Interviewer: Which surface of the target does the binder cover?

Designer: A patch of loops and short helical stretches on pseudoazurin, a copper protein from Gammaproteobacteria. Every structure and outcome here is a computed prediction, not an assay result.

Interviewer: The target sequence is: MSSISLRGAILALAMASTSALAADHEVKMLNQGKDGMMTFEPGFLNVAAGDTVTFLPTDMAHNTHSVLSPAEGATWNGSMGEKITVTLNKEGVYLYQCDPHLPLGMVGVIQVGEASNLKDAKKHAEGMNDRIAVNKERLQQYLGLVK

The starting minibinder, 71 residues long, is: MSEEEVRRILEEILRMYKSMLEKAESPEEAEEIYKKFKKAMKAFEKLYPGVKVSGFLKEMLRDILRVLRRF

Folding the sequences together gives this model.
Amino acid sequence: MSSISLRGAILALAMASTSALAADHEVKMLNQGKDGMMTFEPGFLNVAAGDTVTFLPTDMAHNTHSVLSPAEGATWNGSMGEKITVTLNKEGVYLYQCDPHLPLGMVGVIQVGEASNLKDAKKHAEGMNDRIAVNKERLQQYLGLVK
Amino acid sequence: MSEEEVRRILEEILRMYKSMLEKAESPEEAEEIYKKFKKAMKAFEKLYPGVKVSGFLKEMLRDILRVLRRF
Repeated sequence: MSSISLRGAILALAMASTSALAADHEVKMLNQGKDGMMTFEPGFLNVAAGDTVTFLPTDMAHNTHSVLSPAEGATWNGSMGEKITVTLNKEGVYLYQCDPHLPLGMVGVIQVGEASNLKDAKKHAEGMNDRIAVNKERLQQYLGLVK
Repeated sequence: MSEEEVRRILEEILRMYKSMLEKAESPEEAEEIYKKFKKAMKAFEKLYPGVKVSGFLKEMLRDILRVLRRF
């Protein structure tokens, strides 16, 4: 007859703890970026639920304003030149823009986990594109990166 | 957004498009830059109906005519 020590089982369980691994991401607001003029860089982000995104006013004449979020997802409406940080706890696709530069295609897409609202996001993006004159393909290119 | 804030943004856009126009390497490139600028002014006028864009359009027209003479 062999018995496993209760102290040995407790010690093994105590060694299993890990820290939460929420990551911090940065998006620059730029007059000129890799994707052309009036850009969020990167324009597409794929992040995990619980991650943060910080919008950096690298060039000062921009804001970040969420215009579509999944149900109960975060929303934000930054002032011009404001550095803001948002925590993204709800999975789905988020669409955002720079308000004065929407006609120039200053838009971005964040995917958080599963993109369950992708159909709604694509529909909303069609309406946004009616307001875009320059870089009109940009929003759809970013949405095409959603997995 | 105030009329002054919108005008300042339009001045920034004008400076950016004038810089692009100066660097244009063909008449076709210059004309495309000018077309995109006109579309941007029209879209801004639609979004902010109290803001007049005619001065910005006139200035860009003068610049495109000057640049096209180089070719």

Each design alters the parent, the best binder so far. The first makes two replacements, F44Y in helix 2 and Y48W in the following loop. Good or bad for binding?

Designer: The starting binder has no reliable placement, so its contacts are unknown. The prediction is very good, and this becomes the parent. Y44 hydrogen-bonds to the backbone of target P100 and rests against P103, while W48 makes no lasting contact. The new hydroxyl may anchor the binder, though neither replacement is isolated.

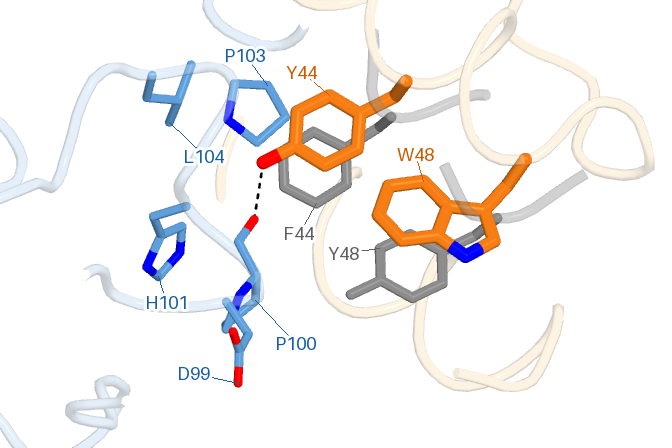
F44Y and Y48W near target P100, H101 and P103, with old side chains gray, new ones orange and target residues blue. Each close-up shows one of several predicted models, with close polar atoms joined by dashes; only those that persist from model to model count as bonds in the text.

Interviewer: In helix 1, I9 touches target P100 and I13 touches L104. Is binding worse or better with I9M and I13F?

Designer: Much worse, as predicted, with no dependable pose. Flexible methionine or bulky phenylalanine may fit poorly where compact isoleucines sat.

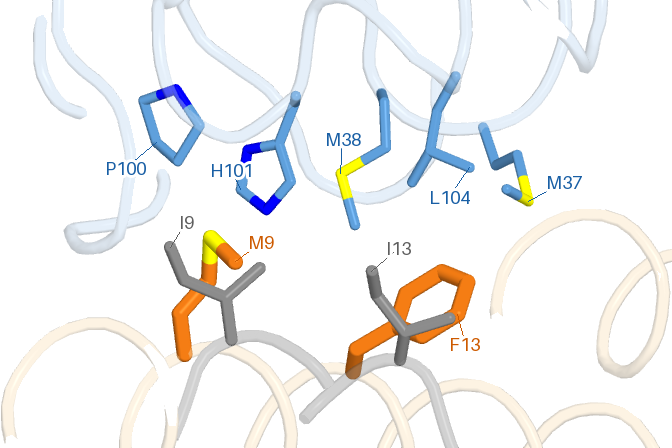
I9M and I13F near target P100 and L104.

Interviewer: M16 in helix 1 lies against target N31, M37 and M38, while M60 in helix 3 has no regular partner. Do M16F and M60F improve on the parent?

Designer: No, predicted binding declines sharply. F16 keeps the same partners and F60 still has none, so the contacts don't explain it.

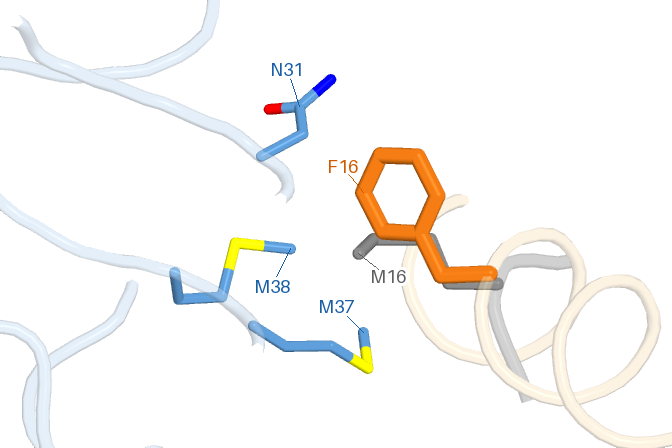
M16F beside target N31, M37 and M38.

Interviewer: K36 in helix 2 meets target V134. Does K36Q disrupt association?

Designer: No, predicted association is promoted, and this is the new parent. Q36 still meets V134, while binder L47 now reaches target P103 and W48 reaches P100. A neutral side chain may sit more comfortably beside the nonpolar valine.

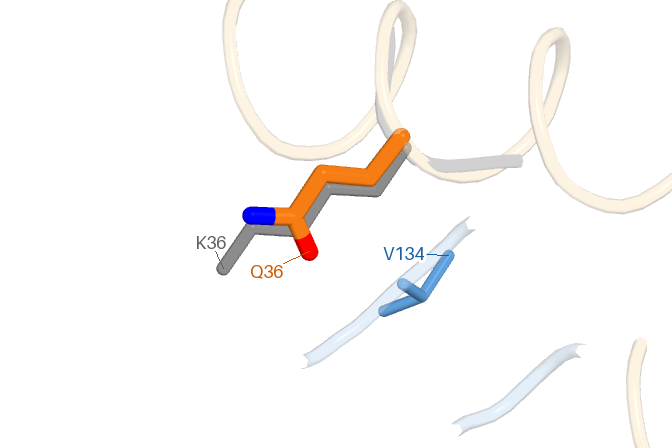
K36Q beside target V134.

Interviewer: Y17 in helix 1 touches target M37, and A43 in helix 2 touches P103. Are Y17I and A43I good or bad?

Designer: Very bad in the prediction, which finds no reliable placement. Losing the ring at 17 or crowding 43 with a branched side chain could be responsible.

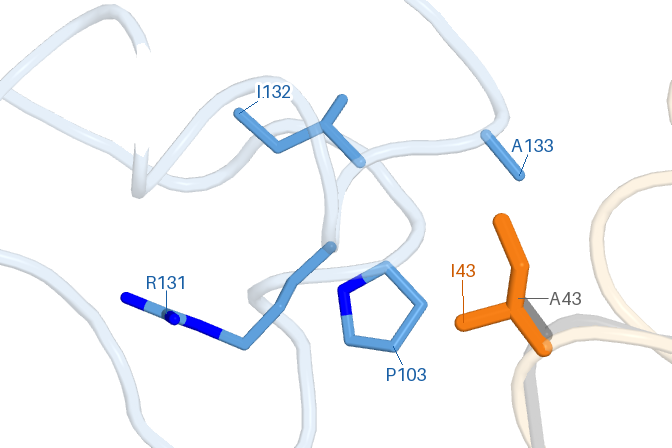
A43I, overlaid on the parent's pose, near target P103, R131 and A133.

Interviewer: Q36 contacts target V134, and A40, also in helix 2, just grazes L104, A133 and V134. Worse or better with Q36E and A40G?

Designer: Far worse, computationally. E36 keeps V134, but G40 loses A133, the binder shifts, and L47 and W48 let go of the target's prolines. Charge beside the valine may be unwelcome, and glycine tends to loosen helices.

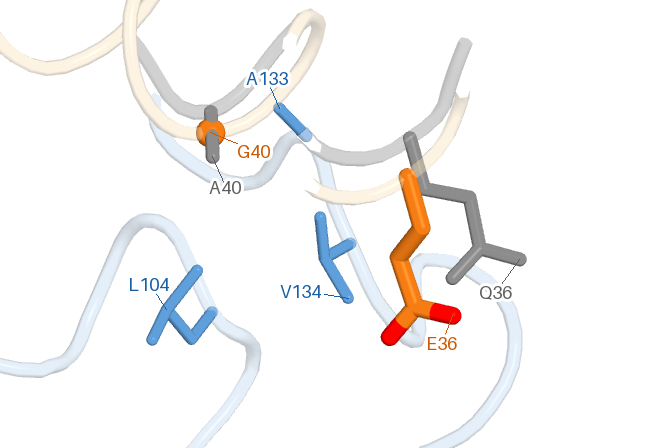
Q36E and A40G near target L104, A133 and V134.

Interviewer: A43 rests on target P103 and W48 on P100. Has binding improved with A43M and W48M?

Designer: No, modelled binding falls steeply and the pose becomes uncertain. The loss of tryptophan's broad ring may matter, but this pair cannot separate the two effects.

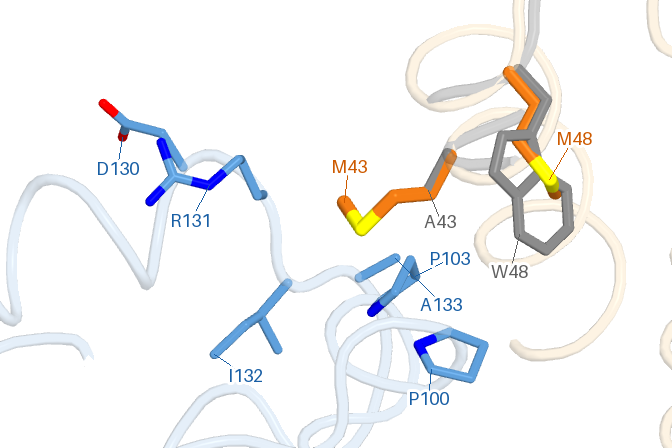
A43M and W48M, overlaid on the parent's pose, near target P100, P103 and R131.

Interviewer: Besides A43 on target P103, Y44 touches both prolines and bonds to the P100 backbone. Do A43E and Y44D disrupt association?

Designer: Yes, severely in the prediction, leaving no settled pose. Two acids would be costly to bury against nonpolar prolines, and aspartate lacks tyrosine's ring and reach.

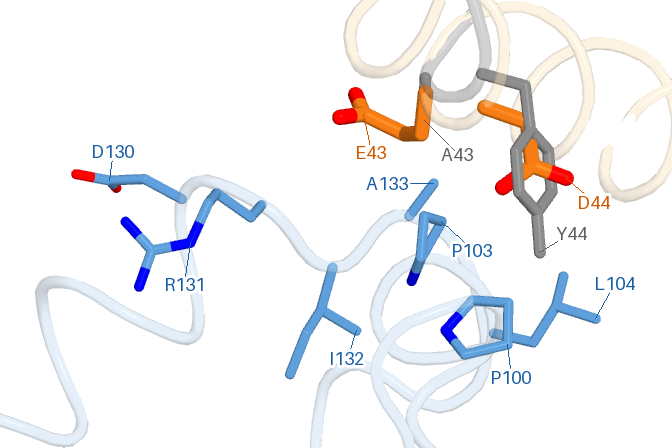
A43E and Y44D, overlaid on the parent's pose, near target P100, P103 and L104.

Interviewer: A40 brushes target L104, A133 and V134, and L47 in helix 2 leans on P103. Good or bad: A40Q with L47K?

Designer: Predicted to be very bad, with no clear placement. Glutamine may be too large for its space, and lysine brings charge to a nonpolar contact.

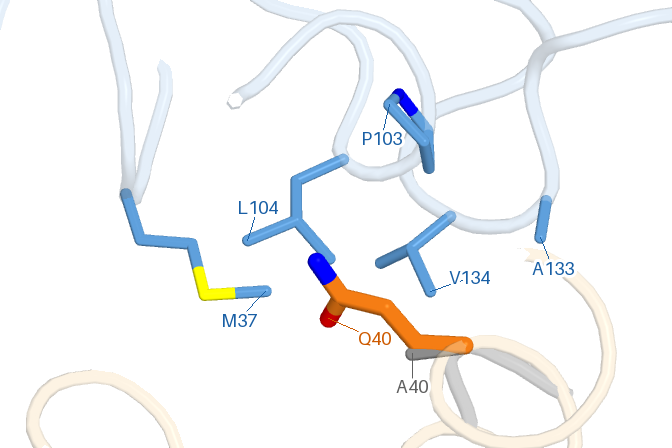
A40Q, overlaid on the parent's pose, near target L104, A133 and V134.

Interviewer: At that same light contact, is binding worse or better with A40M alone?

Designer: Far worse in the model, and the binder finds no secure position. Even a nonpolar side chain fails here, which suggests that alanine's faint contact reflects a tight space, with little room to fill.

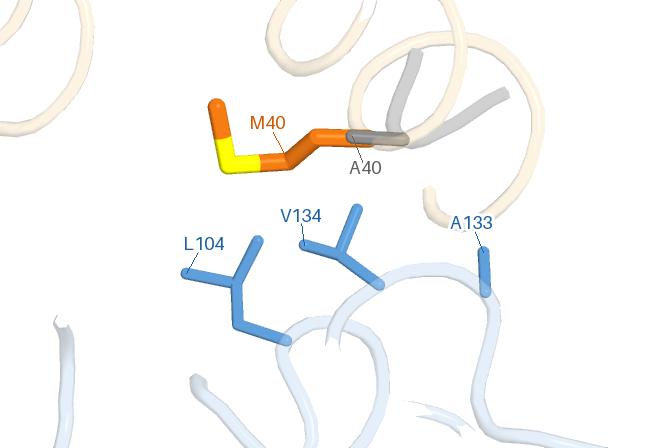
A40M near target L104, A133 and V134.

Interviewer: Y17 lies against target M37. Does Y17L by itself improve on the parent?

Designer: No, expected binding drops a long way. L17 holds no lasting contact and the binder shifts, with M16 losing target M37 and W48 losing P100. Aromatic rings pair well with methionine sulfur, which leucine probably cannot mimic.

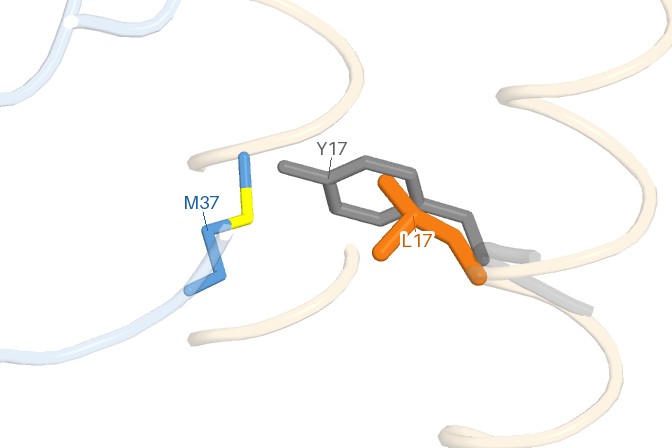
Y17L near target M37, with the parent overlaid on the new pose.

Interviewer: I9 touches target P100, whose backbone Y44 bonds to. Do I9E and Y44F disrupt association?

Designer: Yes, predicted association is badly disrupted, without a trustworthy pose. Phenylalanine cannot make that hydrogen bond, and glutamate puts a charge by the proline. Either might suffice.

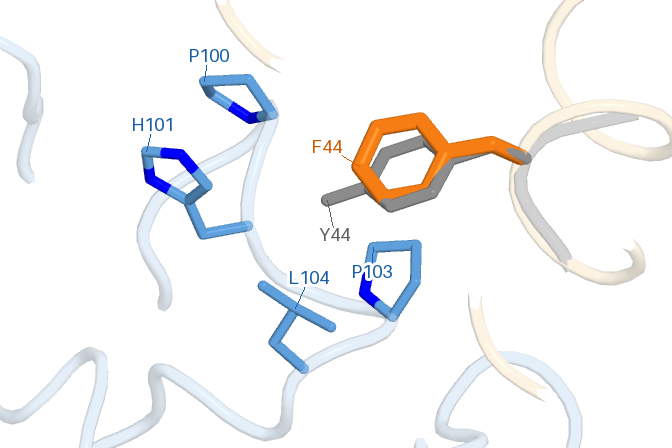
Y44F, overlaid on the parent's pose, near target P100, P103 and L104.

Interviewer: With I9 on target P100 and L47 on P103, are I9M and L47H good or bad?

Designer: Very bad, by prediction, and the placement is unresolved. Both designs containing I9M fare poorly, but the more polar histidine could equally be the cause here.

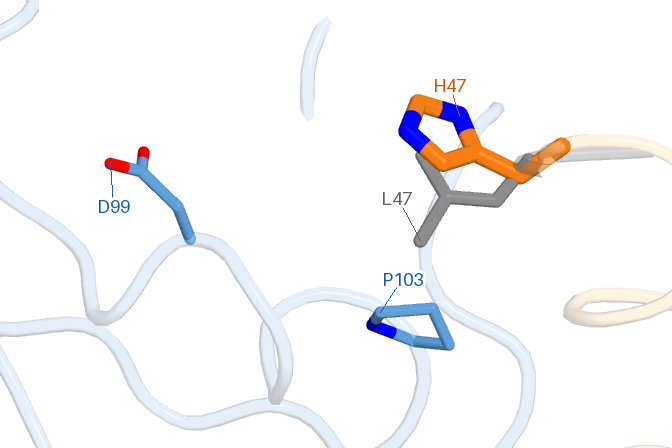
L47H, overlaid on the parent's pose, near target D99 and P103.

Interviewer: Q36 meets target V134, and Y44 holds the P100 backbone. Worse or better with Q36R and Y44F?

Designer: Much worse as modelled, with no firm pose. This again removes the hydroxyl, and also restores the positive charge whose removal helped at 36.

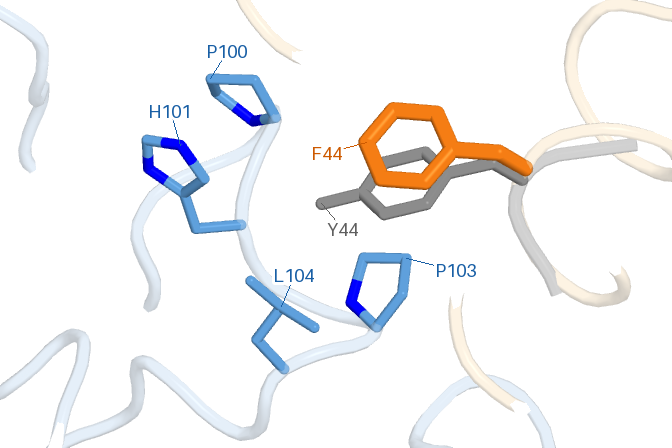
Y44F, overlaid on the parent's pose, near target P100, H101 and P103.

Interviewer: Y17 touches target M37 and A43 touches P103. Compared with the parent, has binding improved with Y17F and A43M?

Designer: Yes, predicted binding improves, and both are carried forward. F17 keeps M37, and M43 spans target P103, R131 and A133. Binder L47 moves from P103 to R131, and W48 leaves P100. Methionine's reach plausibly helps, though F17 may contribute. The earlier loss with A43M therefore seems to depend on the residues around it.

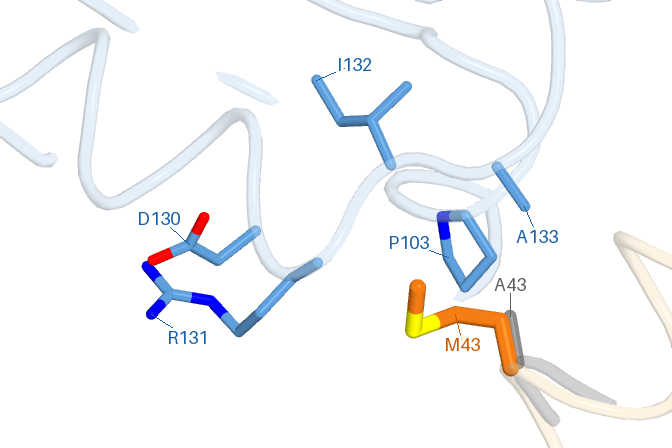
A43M near target P103, R131 and A133.

Interviewer: A40 still skims target L104, A133 and V134, while Y44 bonds to P100 and now touches P103 and L104. Do A40V and Y44L disrupt association?

Designer: Yes, heavily in the prediction, and no stable placement emerges. Valine probably crowds position 40, while leucine gives up both ring and hydroxyl.

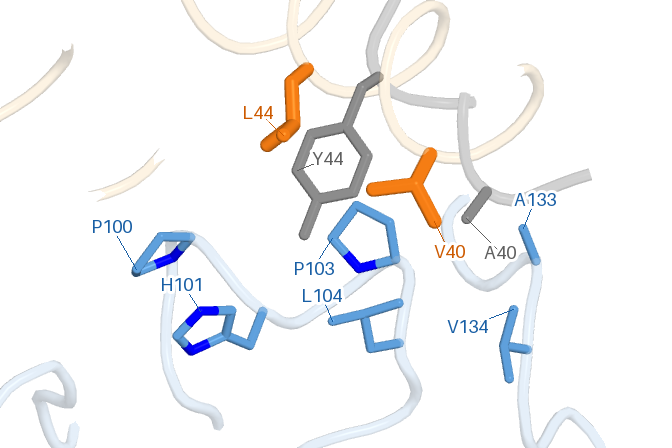
A40V and Y44L near target P100, P103, L104 and V134.

Interviewer: E3 in helix 1 and P27 in helix 2 have no regular target partners. Good or bad: E3D with P27R?

Designer: Neither. Predicted binding is about the same, so the parent stays. The new residues make no lasting contact either, which probably explains the indifference.

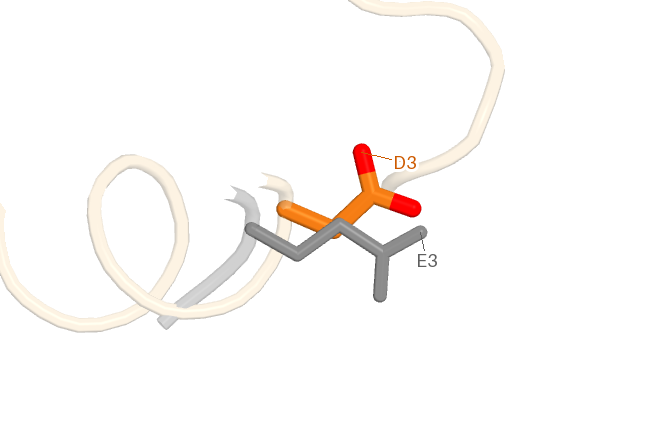
E3D, with no target residue close enough to draw.

Interviewer: A40 lightly touches target L104, A133 and V134, and L47 rests on R131. Worse or better with A40I and L47E?

Designer: Far worse, the prediction says, with no convincing pose. Glutamate could in principle pair with arginine, but any benefit seems outweighed by crowding at 40 or the loss of leucine's packing.

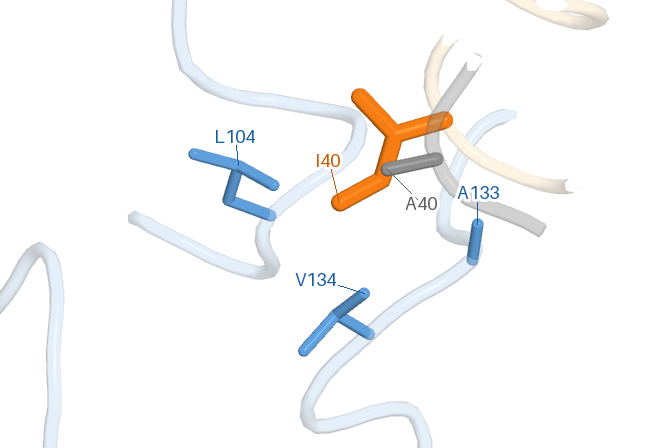
A40I near target L104, A133 and V134.

Interviewer: Which design is best overall?

Designer: The one carrying Y17F, K36Q, A43M, F44Y and Y48W. It has a confidently modelled interface and is predicted to bind far better than the start.

Its sequence is: MSEEEVRRILEEILRMFKSMLEKAESPEEAEEIYKQFKKAMKMYEKLWPGVKVSGFLKEMLRDILRVLRRF

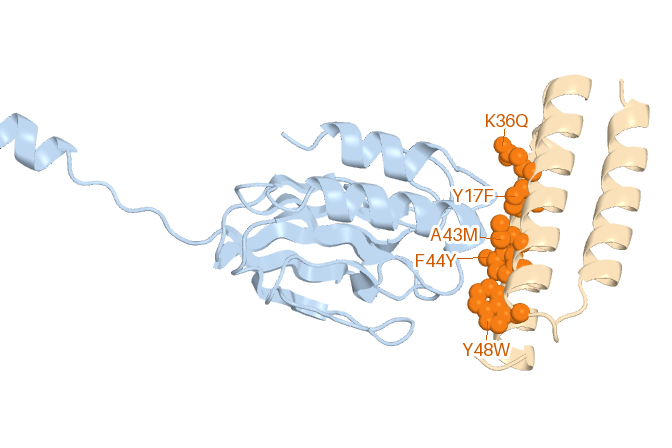
The final complex, with the target pale blue, the binder pale orange and side chains that differ from the start as orange spheres.

Interviewer: What does this target want from a binder?

Designer: The predictions favor mostly nonpolar packing around a hydrogen bond from binder Y44 to the target's P100 backbone. Every design lacking that tyrosine fares poorly, although it is never changed alone.

In helix 1, they favor isoleucines at 9 and 13, against target P100 and L104, and an aromatic ring at 17, which joins binder M16 and M20 around target M37. Binder M1 also covers P100. In helix 2, they favor neutral glutamine at 36 beside target V134, small alanine at 40, methionine at 43 alongside F17, and leucine at 47 against target R131. Tryptophan stays at 48, though it ends with no steady contact.

The clearest things to avoid are enlarging position 40 and losing the ring at 17, since single replacements show both. Paired replacements also argue against glycine at 40 and against charges facing the target's prolines or V134.